The target is the addiction module toxin RelE from unclassified Quinella.

Target sequence: MQIIPTKKFNDDVEFYIRKKKFLKIHADIKTVTDELEKGNFVGDRLEGLDLPENTAAYKVLVANSSANVGKSHGFRLIYYLAIADEIYLLAIYSKKDDIRVVSDKRIEQLIEILLRPEEE

Starting nanobody, numbered sequentially along the chain: QVQLQESGGGLVQAGGSLRLSCAASGSTFIPFITGWYRQAPGKEREFVAGINYLDITKYADSVKGRFTISRDNDTVYLQMNSLKPEDTAVYYCAATVSSSATFGGPMDYWGQGTQVTVSS

Folding the sequences together gives this model.
């Protein structure tokens, strides 16, 4: 499995490191990516998305160790299982940051960008 | 402010091994990608190996299976096995804090380089 953090995902990580001082977020994310590297697609499959055939999107609950908060109040990580054993990390947000919650439509837009990236 | 310091270079016979280290100093420094590049006399600098903040790695084709990049906290290592005369170069550690980071892409910080010489 090849795991690819997207620009949006890296922007989210940068926000939490620089603005919220969650300096351990990389270790929290690795609890998910270690499972994905083994082929364990942790989390809940998102239903009802308009996705290409034989692909899927997932949402997984992640502890926020910097804030000493478990999975239920920690982060939500969205990833996309693409064809050819590629896994794209699309977004990460804290449940406590309502404004940063990623909608199903936004998820579809993020995936659309991956499948047909703009030349500019 | 941020300084990268390479160590571990030297002279080695073909078939031998070397381990390069890259230590970062300065204030809080959390790169998205740290990588190794090399430049032989009269040639363009080329990407050798990279590791990102999630410990995902990428290697140039010319070194796959012989070189291994790893990270332990703030130190990045390049284990170089089965060295060939063609591996002779100045090896540079480089890092970027840009969320737009790609392996082999632009880097924000560079070390001064360490010479690796492989004799036949």
């Amino acid at each position: 499995m090849q795991i690819i953090p997207t620009k949006k995902f890296n922007d989210d990580v940068e926000f939490y490191i620089r603005k919220k001082k969650f300096l351990k977020i990389h270790a929290d994310i690795k609890t998910v990516t270690d499972e994905l590297e083994k082929g364990n697609f942790v989390g809940d499959r998102l239903e009802g998305l308009d996705l290409p055939e034989n692909t899927a999107a997932y949402k997984v609950l992640v502890a926020n160790s910097s804030a000493n908060v478990g999975k239920s109040h920690g982060f939500r990580l969205i990833y996309y299982l693409a064809i050819a054993d590629e896994i794209y990390l699309l977004a990460i947000y804290s449940k406590k940051d309502d404004i940063r919650v990623v909608s199903d439509k936004r998820i579809e837009q993020l995936i659309e960008i991956l499948l047909r990236p703009e030349e500019e | 402010q941020v300084q990268l310091q390479e160590s571990g270079g030297g002279l080695v016979q073909a078939g031998g091994s070397l381990r390069l280290s890259c230590a970062a100093s300065g204030s809080t420094f959390i790169p998205f990608i740290t990588g190794w590049y090399r430049q032989a006399p009269g040639k363009e600098r080329e990407f050798v190996a990279g590791i990102n903040y999630l410990d995902i790695t990428k290697y140039a084709d010319s070194v796959k299976g012989r070189f291994t990049i790893s990270r332990d906290n703030d130190t990045v290592y390049l284990q170089m096995n089965s060295l060939k005369p063609e591996d002779t170069a100045v090896y540079y550690c480089a890092a970027t804090v840009s969320s737009s980071a790609t392996f082999g892409g632009p880097m924000d910080y560079w070390g001064q380089g360490t010479q690796v010489t492989v004799s036949s």

All structures and binding outcomes here come from a prediction model, not from measurement.

What does p.Ser99Gly do in the binder's CDR3?

Result: The modelled interface deteriorates sharply. Ser99 rests against target Asn10 and Asp11, hydrogen bonding to Asp11 and, through the backbone, to Asn10. With glycine, the binder has no reliable placement, perhaps because the hydroxyl is gone and the loop is looser.

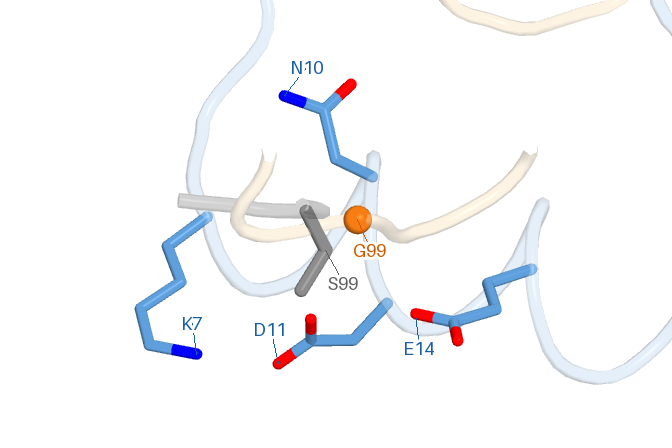
Binder p.Ser99Gly, old side chain in gray and new in orange, with target Lys7, Asn10, Asp11 and Glu14 in blue. In every panel, a dashed line is a polar contact in that particular model; only those that persist from model to model count as bonds in the text.

How does a longer polar side chain, p.Ser99Gln, fare there?

Result: There is a large deterioration in the modelled interface. Glutamine can hydrogen bond, but no dependable binding position emerges. It may be too long to reproduce serine's fit against target Asn10 and Asp11.

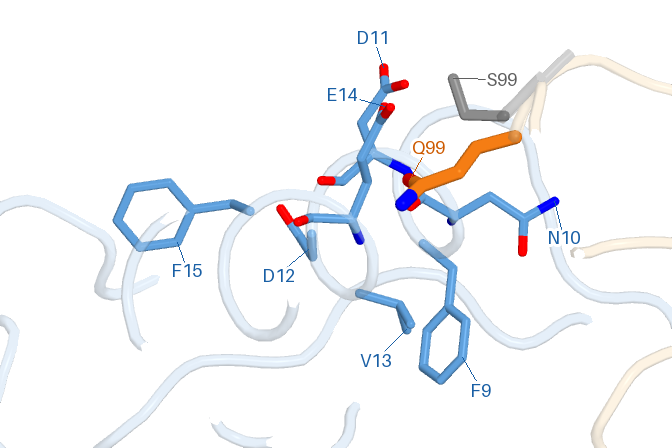
Binder p.Ser99Gln, overlaid on the earlier pose, near target Asn10, Asp11 and Glu14.

What follows from p.Ile56Val + p.Ser99Trp, in CDR2 and CDR3?

Result: The modelled interface deteriorates greatly, leaving the docking uncertain. Valine shortens the side chain that lies against target Ile3, while tryptophan puts a bulky ring where serine bonded to target Asp11. Either or both could be responsible.

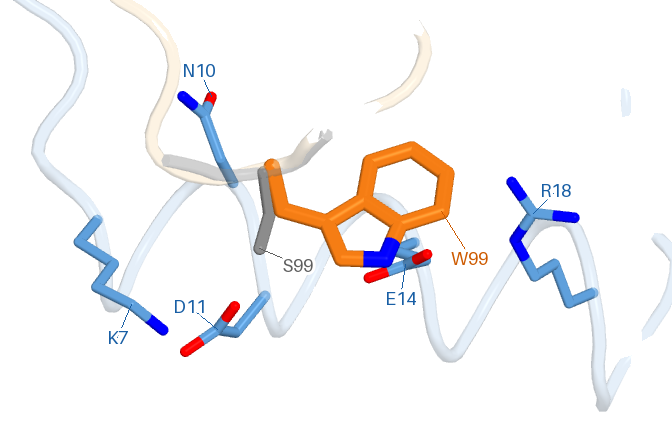
Binder p.Ser99Trp, placed on the earlier pose, near target Lys7, Asn10 and Asp11.

What happens with p.Phe29Pro in CDR1?

Result: The modelled interface improves, and this variant becomes the working design. Phe29 has no lasting contact with the target, whereas Pro29 sits against target Arg18. Proline also restricts the backbone, which may help hold the loop in a suitable shape.

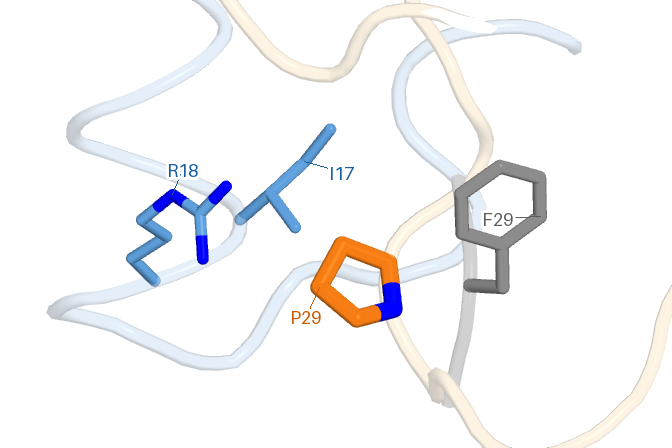
Binder p.Phe29Pro beside target Ile17 and Arg18.

How does CDR2 respond to p.Asn52Phe?

Result: The modelled interface deteriorates severely. Asn52 only grazes target Pro5, yet with phenylalanine the binder cannot be placed with confidence. The ring may lack room, or asparagine may support the loop's shape.

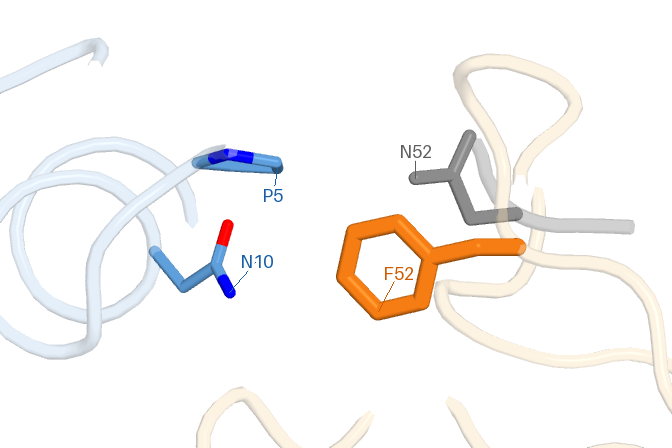
Binder p.Asn52Phe near target Pro5 and Asn10.

What is the effect of p.Ser100Gly in CDR3?

Result: This substitution improves the modelled interface and joins Pro29 in the working design. Serine's hydrogen bond to target Lys7 gives way to a glancing contact. Binder Ile30 also loses its packing with target His26, and binder Phe32 with target Glu14. These losses do not explain the gain, though glycine might let the loop settle with less strain.

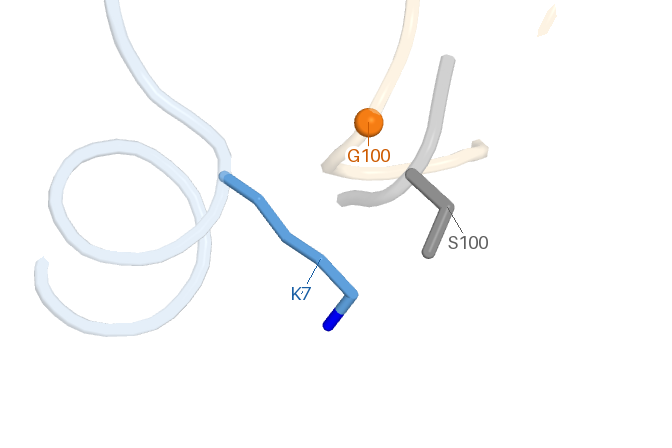
Binder p.Ser100Gly next to target Lys7.

What about p.Leu54Met + p.Ser99Asn, spanning CDR2 and CDR3?

Result: Together they make the modelled interface deteriorate steeply. In the working design, Leu54 nestles against target His26, Ile29 and Lys30, and Ser99 bonds to target Lys7 as well as Asn10 and Asp11. The replacements keep the hydrophobic and polar characters but change the shapes, and no trustworthy arrangement results. Their effects cannot be separated here.

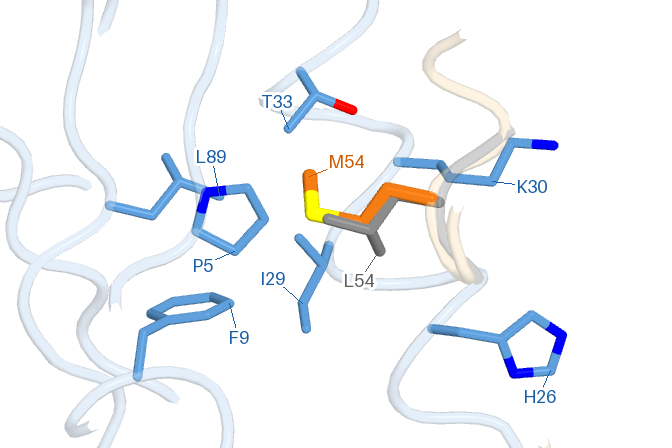
Binder p.Leu54Met, superimposed on the earlier pose, near target His26, Ile29 and Lys30.

What does p.Tyr53Asp change in CDR2?

Result: The modelled interface deteriorates drastically. Tyr53 hydrogen bonds to target Asn10 and lies against both it and Val13. Aspartate leaves the binder's position unresolved, plausibly because a short, charged group cannot cover the surface that the ring does.

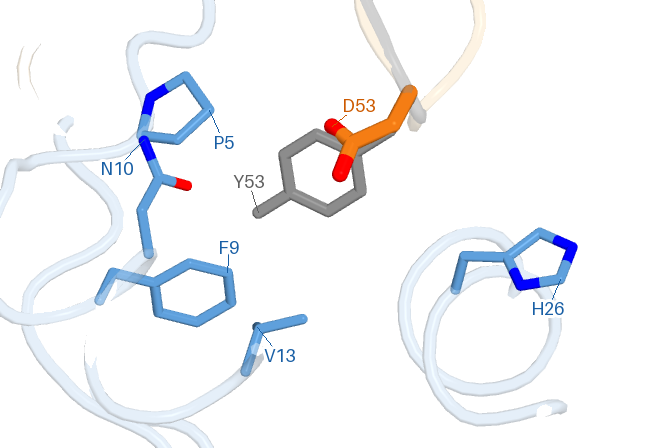
Binder p.Tyr53Asp, overlaid on the earlier pose, near target Asn10, Val13 and His26.

How does the pair p.Tyr53Trp + p.Ser99Glu perform?

Result: A major deterioration of the modelled interface follows, with no convincing docking. Tryptophan stays aromatic but is larger and lacks tyrosine's hydroxyl, while glutamate would bring negative charge close to target Asp11. Both are possible causes.

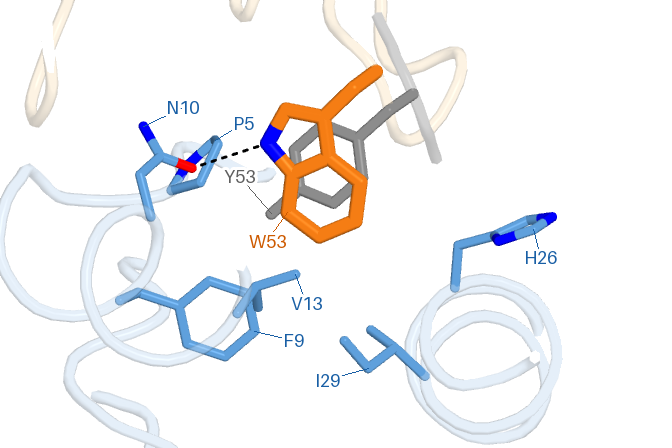
Binder p.Tyr53Trp among target Phe9, Asn10, Val13 and His26.

What comes of p.Tyr53Leu + p.Gly100Arg?

Result: The modelled interface deteriorates heavily, and the binder's placement becomes doubtful. Leucine's side chain cannot hydrogen bond to target Asn10, and arginine adds bulk and positive charge near target Lys7. Neither is tested alone.

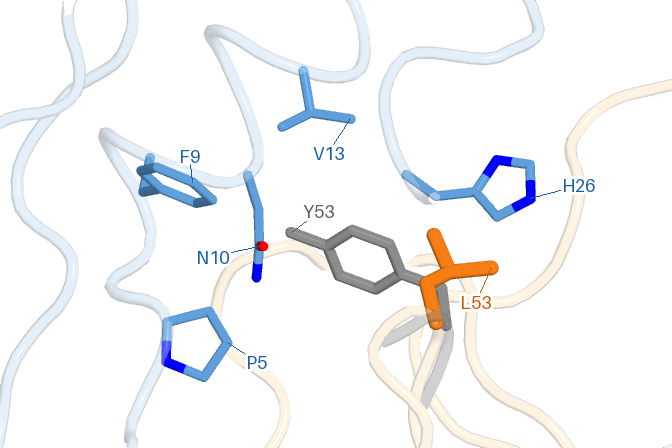
Binder p.Tyr53Leu, set on the earlier pose, near target Asn10 and Val13.

What happens when two aromatic residues enter through p.Asn52Tyr + p.Ser99Phe?

Result: The modelled interface deteriorates by a wide margin. Rings replace small polar side chains beside target Pro5 and Asp11, and no reliable complex is predicted. Crowding would fit the earlier results at both positions, although each one's share is unknown.

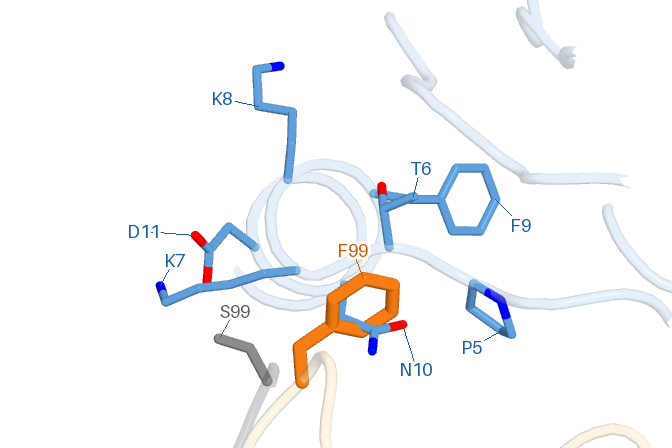
Binder p.Ser99Phe, mapped onto the earlier pose, near target Lys7, Asn10 and Asp11.

What does p.Asp55Ser do in CDR2?

Result: The deterioration in the modelled interface is large. Asp55 leans on target Lys30 and forms a salt bridge with it, whereas neutral serine keeps no consistent target contact. Binder Phe32 regains its contact with target Glu14, but that apparently cannot replace the charge pair.

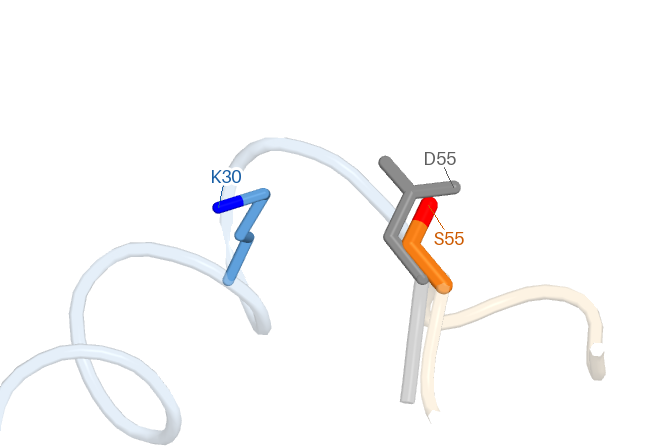
Binder p.Asp55Ser beside target Lys30.

How do p.Pro31Ile + p.Val97Thr, in CDR1 and CDR3, affect the design?

Result: With this pair the modelled interface improves, and both enter the working design. Neither position consistently touches the target before or after, but neighbouring binder Ile30 now packs against target Glu14. An indirect effect on loop shape is plausible, and neither substitution can be credited separately.

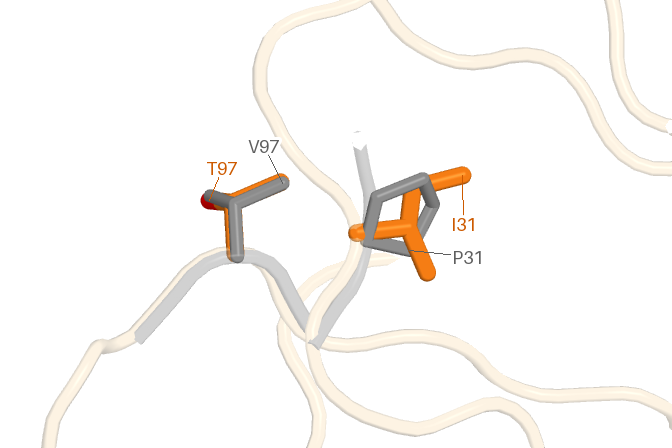
Binder p.Pro31Ile + p.Val97Thr, with no target residue close enough to draw.

What does p.Ser99Asn do on its own?

Result: The modelled interface deteriorates. Asparagine keeps the hydrogen bonds to target Asn10 and Asp11, but its packing shifts from Asn10 and Asp11 to Lys7 and Asn10. This suggests that serine's compact fit matters beyond its bonding. The setback is milder than when paired with p.Leu54Met, though the working design has since changed.

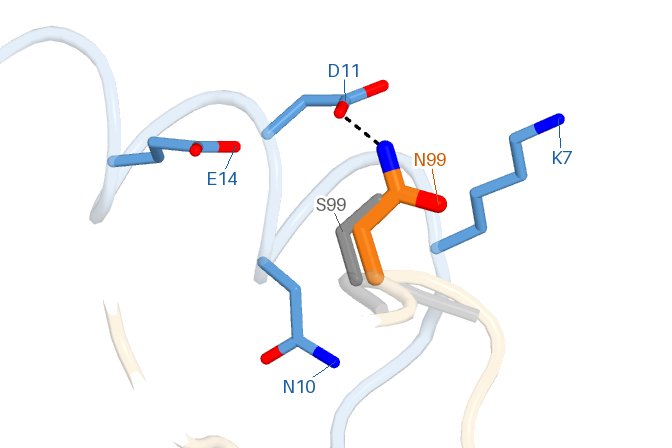
Binder p.Ser99Asn with target Lys7, Asn10, Asp11 and Glu14.

How does p.Tyr53Gln play out in CDR2?

Result: Glutamine brings a deterioration of the modelled interface. It preserves a hydrogen bond to target Asn10, but packs against target His26 instead of Asn10 and Val13. The bond alone seems insufficient without the ring's coverage.

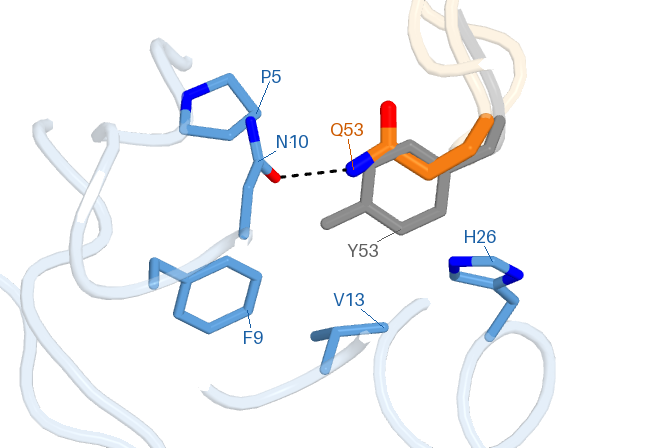
Binder p.Tyr53Gln near target Asn10, Val13 and His26.

What is the outcome of p.Leu54Glu in the same loop?

Result: The modelled interface deteriorates sharply. Leucine lies against target His26 and Ile29, whereas the glutamate variant has no credible binding position. Burying a charge beside nonpolar Ile29 is probably costly.

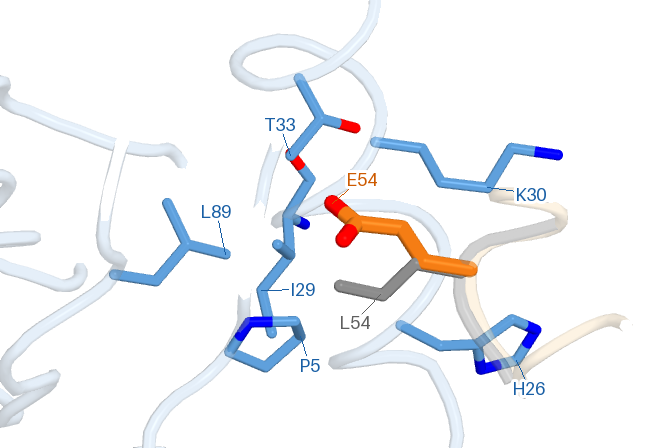
Binder p.Leu54Glu, overlaid on the earlier pose, near target His26, Ile29 and Lys30.

Which design comes out best overall?

It carries p.Phe29Pro + p.Pro31Ile + p.Val97Thr + p.Ser100Gly. Its modelled interface improves greatly on the starting one and is predicted with confidence.

Final sequence: QVQLQESGGGLVQAGGSLRLSCAASGSTPIIFITGWYRQAPGKEREFVAGINYLDITKYADSVKGRFTISRDNDTVYLQMNSLKPEDTAVYYCAATTSSGATFGGPMDYWGQGTQVTVSS

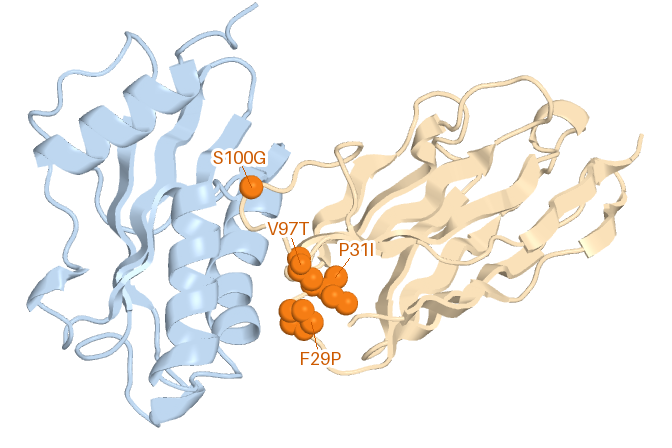
The final complex, with the target in pale blue, the binder in pale orange and side chains that differ from the start as orange spheres.

What does this target want from a binder?

The predictions favor a binder that holds the helix bearing target Asn10 with both CDR2 and CDR3. Small, polar binder Ser99 bonds to target Asn10 and Asp11, while binder Tyr53 combines a hydrogen bond to Asn10 with aromatic packing that extends to Val13. CDR2 also supplies hydrophobic Leu54 against target His26 and Ile29, acidic Asp55 opposite target Lys30, and Ile56 against target Ile3. In CDR1, Ile30 covers target Glu14 and Ile17, and Phe32 meets target Asn10.

The predicted gains lie beside these contact residues: proline at binder position 29, glycine at 100, and Ile31 together with Thr97. The predictions argue against replacing binder Ser99 or Tyr53, putting an aromatic ring at position 52, introducing negative charge at 54 or removing it from 55.